Client: Which surface of the target does the binder cover?

Consultant: A mostly helical face and its adjoining loops on a bacterial Nif11 domain-containing protein, where charged and polar side chains surround an exposed phenylalanine.

Client: Here is the target: MSTVQPKSEQLKKAVKWISEKRKENPDINLTKLVDQAGFQFDLSPKDSQFLLRLVRDDDSQNSA

And here is the starting antibody Fv: VH: EVQLQQSGAEVVRSGASVKLSCTASGFTLIGRFIHWVKQRPEKGLEWIGWIDSDGEAIYVPKFQGKATMTADTSSNTAYLQLSSLTSEDTAVYYCNAYLSIDGTKGSYWGQGTLVTVSA VL: DIVMTQSQKFMSTSVGDRVSITCKASQNVSNLLAWYQQKPGQSPKLMIYSATSRLTGVPDRFTGSGSGTDFTLTISNMQSEDLADYFCQQQHSNPDTFGAGTKLELK

Backbone model:
Amino acid sequence: MSTVQPKSEQLKKAVKWISEKRKENPDINLTKLVDQAGFQFDLSPKDSQFLLRLVRDDDSQNSA
Amino acid sequence: EVQLQQSGAEVVRSGASVKLSCTASGFTLIGRFIHWVKQRPEKGLEWIGWIDSDGEAIYVPKFQGKATMTADTSSNTAYLQLSSLTSEDTAVYYCNAYLSIDGTKGSYWGQGTLVTVSA
Amino acid sequence: DIVMTQSQKFMSTSVGDRVSITCKASQNVSNLLAWYQQKPGQSPKLMIYSATSRLTGVPDRFTGSGSGTDFTLTISNMQSEDLADYFCQQQHSNPDTFGAGTKLELK
Repeated sequence: MSTVQPKSEQLKKAVKWISEKRKENPDINLTKLVDQAGFQFDLSPKDSQFLLRLVRDDDSQNSA
Repeated sequence: EVQLQQSGAEVVRSGASVKLSCTASGFTLIGRFIHWVKQRPEKGLEWIGWIDSDGEAIYVPKFQGKATMTADTSSNTAYLQLSSLTSEDTAVYYCNAYLSIDGTKGSYWGQGTLVTVSA
Repeated sequence: DIVMTQSQKFMSTSVGDRVSITCKASQNVSNLLAWYQQKPGQSPKLMIYSATSRLTGVPDRFTGSGSGTDFTLTISNMQSEDLADYFCQQQHSNPDTFGAGTKLELK
């Protein structure tokens, strides 16, 4: 088994982690969590941007 | 080699504006967040905010209206503009990024830019 | 704003000592706490992230501990190059806030 986690697994961990932090503090800034997740879970620039857009789309739907 | 190179020291008059730069080498601003931090000897470190990979900036409330952050991905440079300068703005200003490159985490700070506000 | 308190502004120490620097948060910050080292004329250097995780290249003698509101940076077998200012930073809630710092000095 590779010691490097698959890209989709790192992204899944990041999404799960953001969800957990959002439940702990519902008022937390989601882009702050994206920055932290990119660092903590070793996300690529592409995956970080995907995550940023994902949280912004979710935030926009909740606002509507 | 990952580096954040900041513009040189500034002496500016009270009431004026100044624009500081932070140029990245060894990584692209795309997909990254640039943080700006103010440091005064007796006041310690104060986080100003960050600019994200889409060019959207988030400011601490006390710096809204004072600070304007922008980024130019084509020149790989982030900017901090400070307006309506007073003696309270005299400080060293740092840019900073937290990066993971090939699984290796790092924190990279620019060398700091001293802004001195004169009367 | 979450206030980060480092009760000791200065600590006198000797090479070889075990040094513990404390940081208290006014509210629960989970494990979203970083420690920085800053030497005169230099920019801050990240040492510890997520309260306990040492950045690559940081010597093993640096240990971060704690969660919630009480955090400690411990330097075992202190070296002369460890003389610096040490700041904590919470990254839990906007605005990010820093402790006022603890400066290590030789006895």

How should I read your answers?

Consultant: Structures and outcomes alike are computed, so real binding may differ. Numbering runs sequentially along each chain, without an antibody numbering scheme. Binder residues are marked VH or VL; unmarked ones are the target's. Each variant is built on, and compared with, the best design so far.

Client: What does VH Ile58 to Val do?

Consultant: It is predicted to be helpful, and is carried forward. Neither side chain at this CDR-H2 position keeps a steady hold on the target. Elsewhere, Gln49 gains hydrogen bonds from VH Ser53, VH Asp54 and the VH Gly31 backbone, so the smaller residue may act indirectly by letting the loops settle.

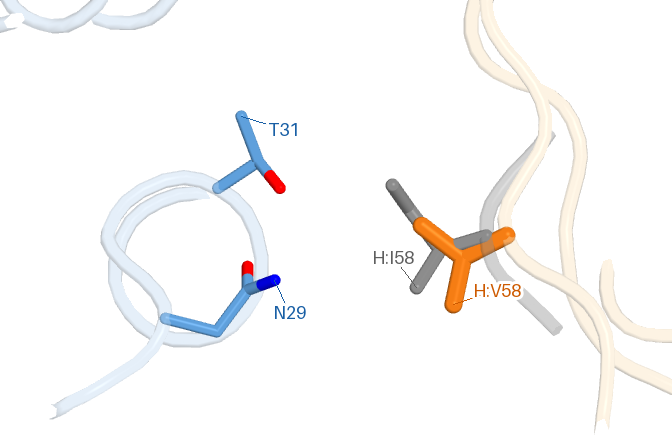
VH Ile58 to Val near Asn29 and Thr31, with the old side chain gray, the new one orange and target residues blue. Here and below, any dashes link polar atoms that lie close in one sampled model; some don't hold up in repeat predictions, and the text doesn't count them.

Client: What about VH Asp54 to Asn together with VH Ser100 to Gly?

Consultant: The pair is predicted to be very harmful. In CDR-H2, VH Asp54 forms salt bridges with Arg53 and Arg56 and a hydrogen bond to Gln49, whereas neutral asparagine only grazes Gln49. In CDR-H3, glycine lacks the hydroxyl that bonds to Asp42. Either loss could contribute.

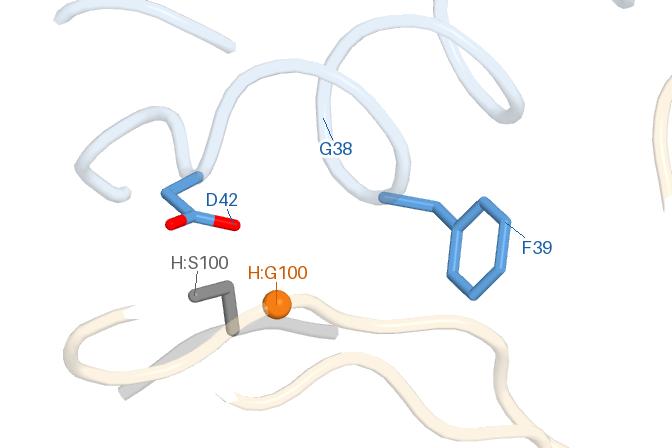
VH Ser100 to Gly, with Gly38, Phe39 and Asp42.

Client: And VH Arg32 to Met with VL Leu32 to Met?

Consultant: Together they are predicted to be harmful. In CDR-H1, methionine still rests on Pro45 but loses arginine's hydrogen bond to the Leu43 backbone, and VH bonds to Gln49 disappear too. The CDR-L1 methionine packs against Lys21 and Ile28, where leucine only brushes Gln36. That packing apparently fails to compensate, though the two effects cannot be separated.

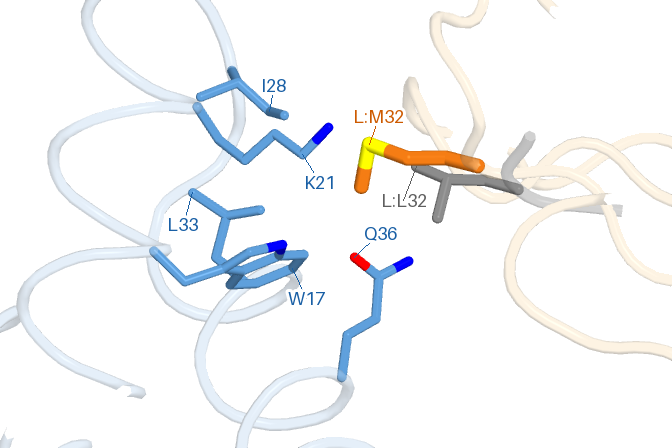
VL Leu32 to Met among Trp17, Lys21, Ile28, Leu33 and Gln36.

Client: How does VH Phe33 to Asp fare?

Consultant: It is predicted to be severely harmful. The CDR-H1 ring lies against Thr31, Val34 and Asp35, and with aspartate the binder has no reliable placement. A negative charge beside Asp35 is a likely cause.

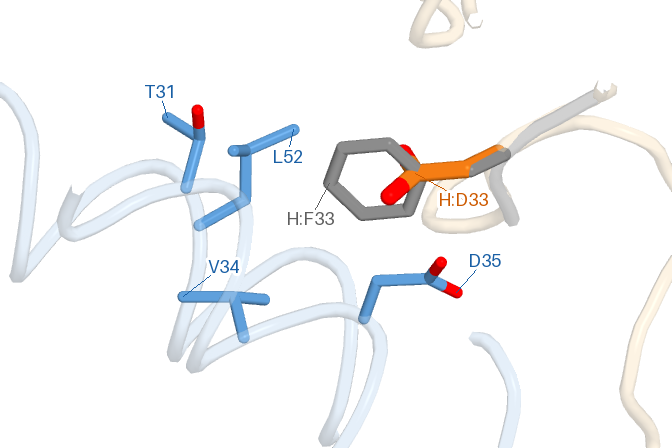
VH Phe33 to Asp, laid onto the earlier design's pose, with Thr31, Val34, Asp35 and Leu52.

Client: What if VH Gly103 becomes Lys?

Consultant: That is predicted to be harmless, but brings no gain and is not kept. Lysine in CDR-H3 packs against Asp42, which glycine hardly reaches, without forming a salt bridge. Meanwhile VH Arg32 loses its bond to the Leu43 backbone, perhaps cancelling any benefit.

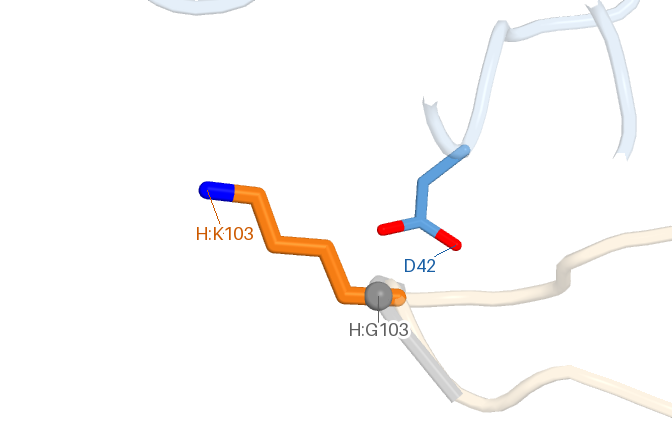
VH Gly103 to Lys beside Asp42.

Client: And VH Ser100 to Gly alone?

Consultant: It is predicted to be harmful. The hydrogen bond and packing with Asp42 give way to a faint touch, and VH Gly31 and VH Ser53 release Gln49. Serine's hydroxyl seems well matched to that carboxylate. The setback is smaller than with the earlier pair, suggesting that VH Asp54 to Asn adds damage there.

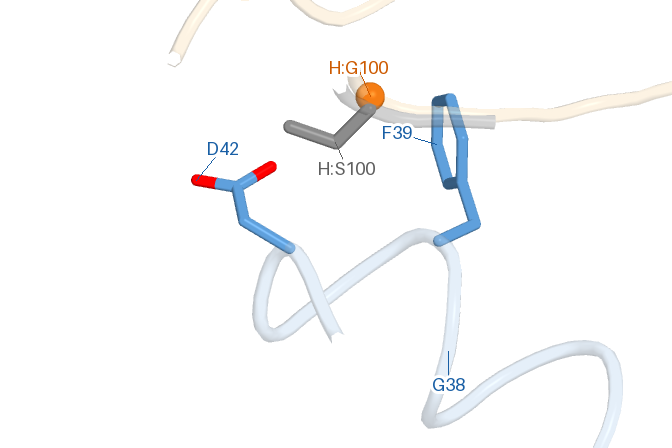
VH Ser100 to Gly, shown against Gly38, Phe39 and Asp42.

Client: How about VH Ser100 to Lys with VL Asn94 to Pro?

Consultant: This variant is predicted to be very harmful. The original residues hydrogen-bond to Asp42 and Lys32 respectively, and with both replaced, no dependable arrangement emerges. Lysine may be too long despite its complementary charge, and proline may distort CDR-L3, but neither can be singled out.

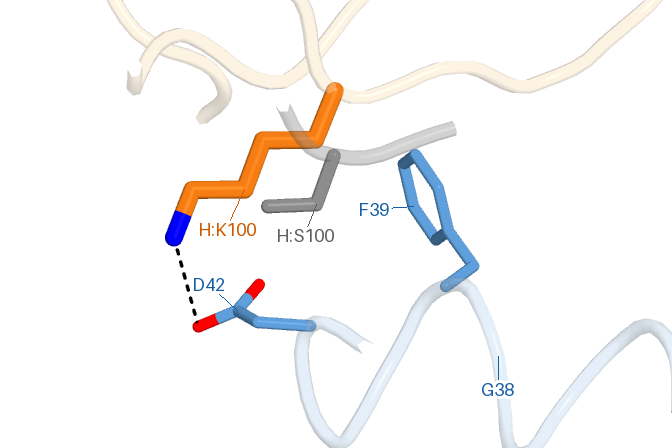
VH Ser100 to Lys, with Gly38, Phe39 and Asp42.

Client: What happens with VH Gly103 to Pro?

Consultant: The substitution is predicted to be highly harmful, leaving the binder's position uncertain. Glycine has little contact to lose, only skimming Asp42. Since lysine is tolerated here, proline's constrained backbone probably disturbs the shape of CDR-H3.

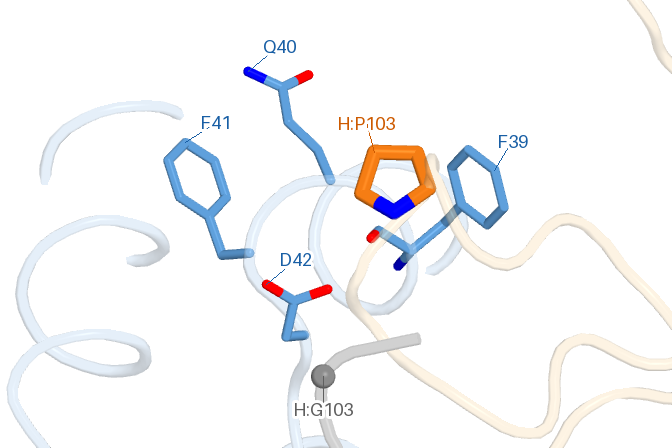
VH Gly103 to Pro, laid onto the earlier design's pose, near Phe39, Gln40, Phe41 and Asp42.

Client: And VL His92 to Ser with VL Pro95 to Val?

Consultant: These are predicted to be helpful, and both join the best design so far. Histidine grazes Lys32, serine grazes Asn25 and Ile28, and VL position 95 has no steady contact either way. Their CDR-L3 neighbors gain, however: the VL Ser93 backbone bonds to Lys32, and VL Asn94 to the Asp27 backbone. A reshaped loop may outweigh some lost VH contacts with Gln49 and Thr31, though neither substitution can take sole credit.

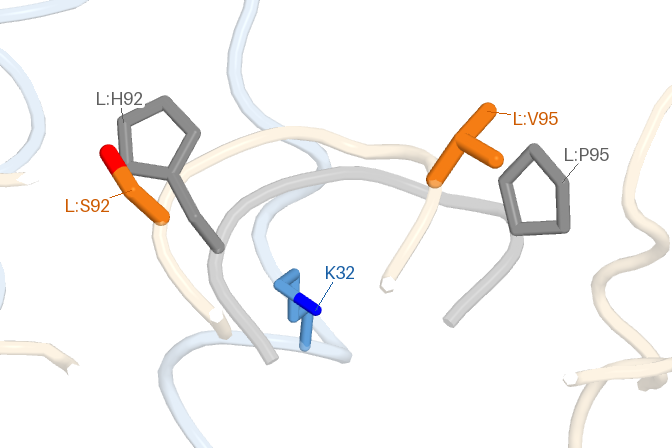
VL His92 to Ser and VL Pro95 to Val, with Lys32.

Client: What does VL Asn94 to Met do?

Consultant: It is predicted to be very harmful. Asparagine now hydrogen-bonds to the backbone of Asp27 and Asn29 while packing on Ile28 and Asn29. Methionine keeps only the Asn29 packing. New CDR-L1 bonds to Lys21 and Glu24 do not rescue it, suggesting that this target loop needs a polar partner.

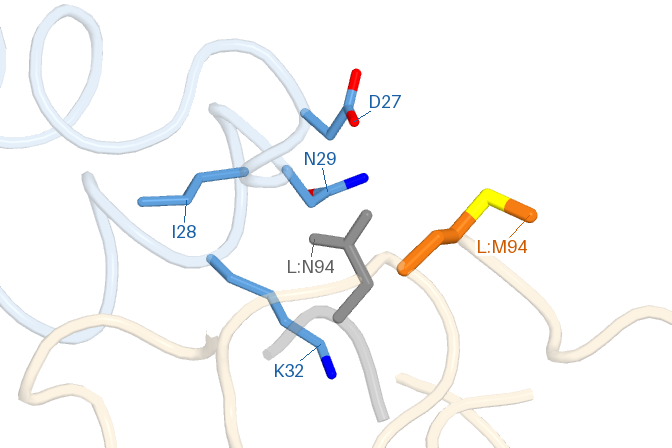
VL Asn94 to Met beside Asp27, Ile28, Asn29 and Lys32.

Client: And VH Lys105 to Phe?

Consultant: That is predicted to be severely harmful. This CDR-H3 lysine lies along Phe39 and Gln40, bonds to the Gln40 backbone and forms a salt bridge with Asp42. Phenylalanine can supply neither polar interaction, which may be why the complex has no convincing arrangement.

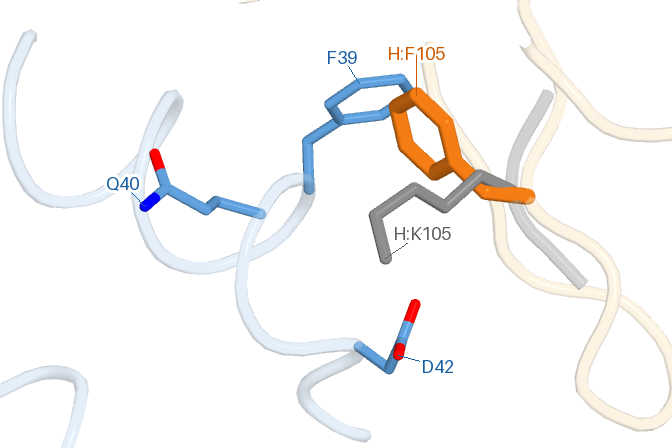
VH Lys105 to Phe, laid onto the earlier design's pose, with Phe39, Gln40 and Asp42.

Client: How about VH Val58 to Ser?

Consultant: The change is predicted to be harmless, with no advantage, so valine stays. Valine lightly touches Asn29 and Thr31, and serine only Asn29. This peripheral position seems to accept either small residue.

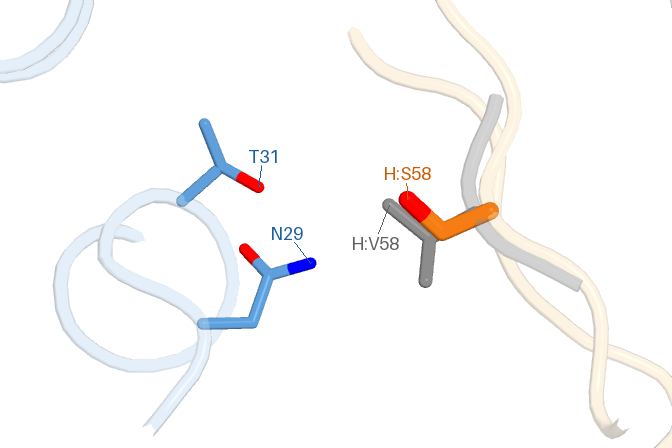
VH Val58 to Ser near Asn29 and Thr31.

Client: What about VL Ser93 to Gly with VL Asn94 to Tyr?

Consultant: The combination is predicted to be harmful. Glycine preserves the backbone bond to Lys32, but tyrosine merely packs on Asn29, giving up asparagine's bonds to the target backbone. VH Asp54 also loses its salt bridge with Arg53, while CDR-L1 gains contacts. The methionine result makes losing asparagine the likelier cause, though glycine could contribute.

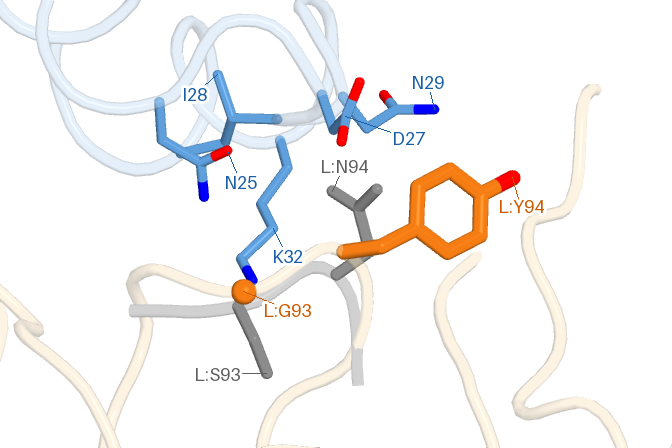
VL Asn94 to Tyr and VL Ser93 to Gly, with Asn25, Asp27, Ile28, Asn29 and Lys32.

Client: And VH Leu99 to Asn?

Consultant: It is predicted to be harmless, making no real difference, and is not adopted. The CDR-H3 leucine hardly meets Phe39, and asparagine has no lasting contact. Elsewhere, new bonds to Gln49 and the Phe39 backbone may offset VH Phe33 leaving Leu52.

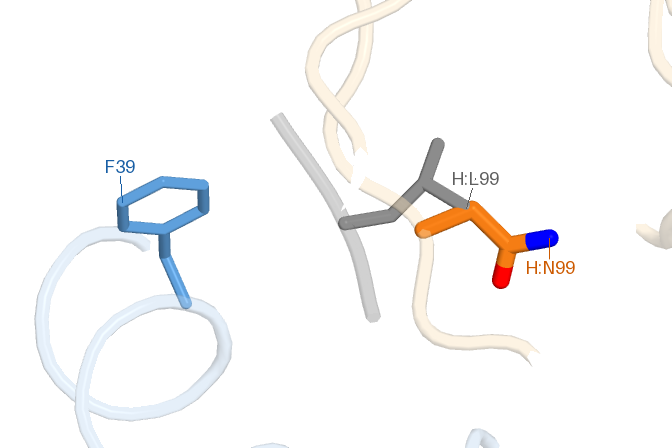
VH Leu99 to Asn near Phe39.

Client: What if VH Phe33 and VH Gly103 both become Ser?

Consultant: That variant is predicted to be harmless but no better, and is set aside. Serine only brushes Thr31 and Asp35, where the ring packs on them and on Val34 and Leu52. VH position 103 still just skims Asp42. VH His35 loses its bond to Asp35, but CDR-H2 gains packing on Thr31 and a salt bridge to Arg56. The ring therefore looks dispensable, at least in this pairing.

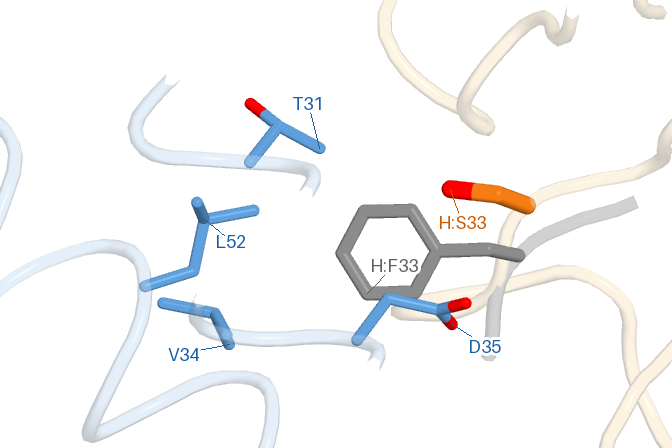
VH Phe33 to Ser, with Thr31, Val34, Asp35 and Leu52.

Client: How does VH Ser100 to Leu fare?

Consultant: It is predicted to be very harmful. Leucine packs against Asp42 and Leu43 but cannot hydrogen-bond, and CDR-H1 loses packing on Val34, Pro45 and Leu52. Taken with glycine, this suggests the site wants a small hydrogen-bond donor.

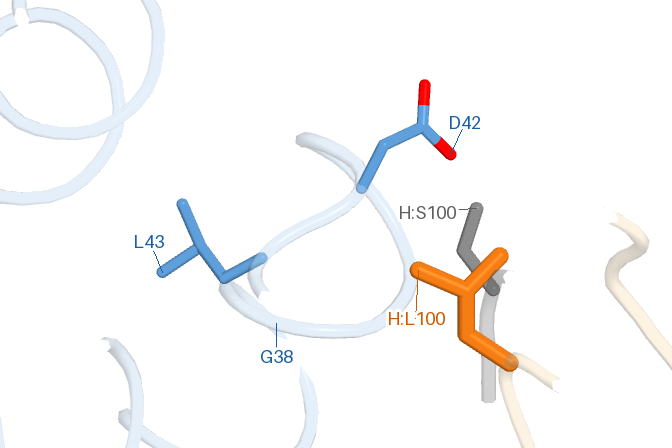
VH Ser100 to Leu beside Gly38, Asp42 and Leu43.

Client: And VH Phe33 to Leu?

Consultant: This is predicted to be helpful, and it is carried forward. Leucine packs only on Asp35, giving up Thr31, Val34 and Leu52, and VH His35 loses its bond to Asp35. However, VH Trp50 now packs on Thr31, and VH Glu56 hydrogen-bonds to Asn29 and Thr31. A smaller uncharged residue may let CDR-H2 approach while filling the space better than serine.

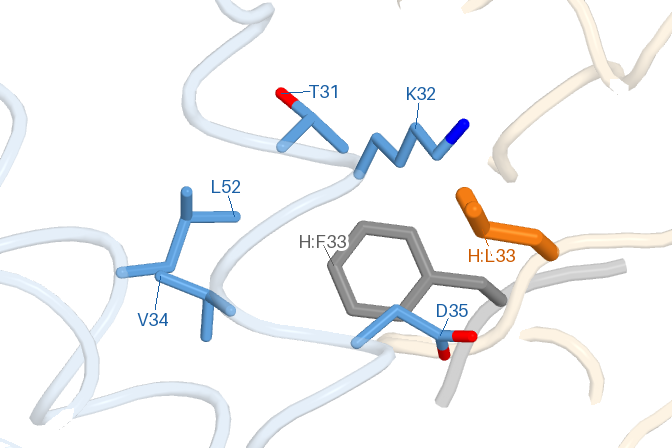
VH Phe33 to Leu among Thr31, Lys32, Val34, Asp35 and Leu52.

Client: What does VH Trp50 to Val do?

Consultant: It is predicted to be highly harmful. The broad CDR-H2 ring covers Asn29, Thr31 and Lys32, while valine scarcely reaches Lys32. VH Glu56 also loses its hydrogen bonds and its salt bridge with Arg56. Neighbors pick up some contacts, but apparently cannot replace the ring's support.

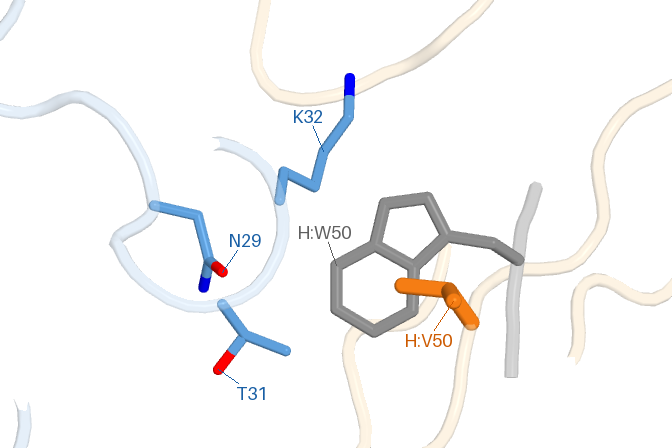
VH Trp50 to Val, with Asn29, Thr31 and Lys32.

Client: Which design is best overall?

Consultant: The one combining VH Ile58 to Val, VH Phe33 to Leu, VL His92 to Ser and VL Pro95 to Val. It is predicted to be far better than the start, with a confidently modelled interface.

Its sequence is: VH: EVQLQQSGAEVVRSGASVKLSCTASGFTLIGRLIHWVKQRPEKGLEWIGWIDSDGEAVYVPKFQGKATMTADTSSNTAYLQLSSLTSEDTAVYYCNAYLSIDGTKGSYWGQGTLVTVSA VL: DIVMTQSQKFMSTSVGDRVSITCKASQNVSNLLAWYQQKPGQSPKLMIYSATSRLTGVPDRFTGSGSGTDFTLTISNMQSEDLADYFCQQQSSNVDTFGAGTKLELK

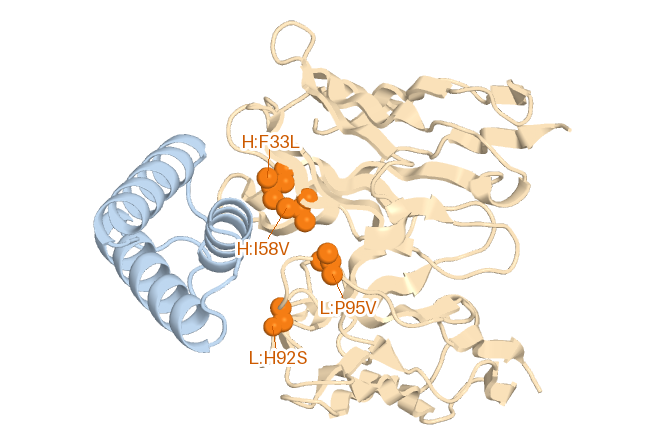
The whole final complex, with the target pale blue, the binder pale orange and side chains that differ from the start as orange spheres.

Client: So what does this target want from a binder?

Consultant: The predictions favor a small hydroxyl at VH 100 and a lysine at VH 105 facing Asp42, a large aromatic at VH 50 over Asn29, Thr31 and Lys32, and asparagine at VL 94 against the backbone of the Asp27 loop. At VH 33 they favor a medium-sized nonpolar residue, and in CDR-L3, Ser92 and Val95 of VL as a pair.

The modelled interface also has VH Tyr98 and VL Tyr49 on Phe39, with VL Asp96 and VH Glu56 countering Lys32 and Arg56, although no variant changes these. VH 58 and VH 99 appear more forgiving.

The predictions argue against an acid beside Asp35, proline at VH 103, shrinking VH Trp50, and trading the polar partners of Asp42 or the Asp27 loop for hydrophobic bulk.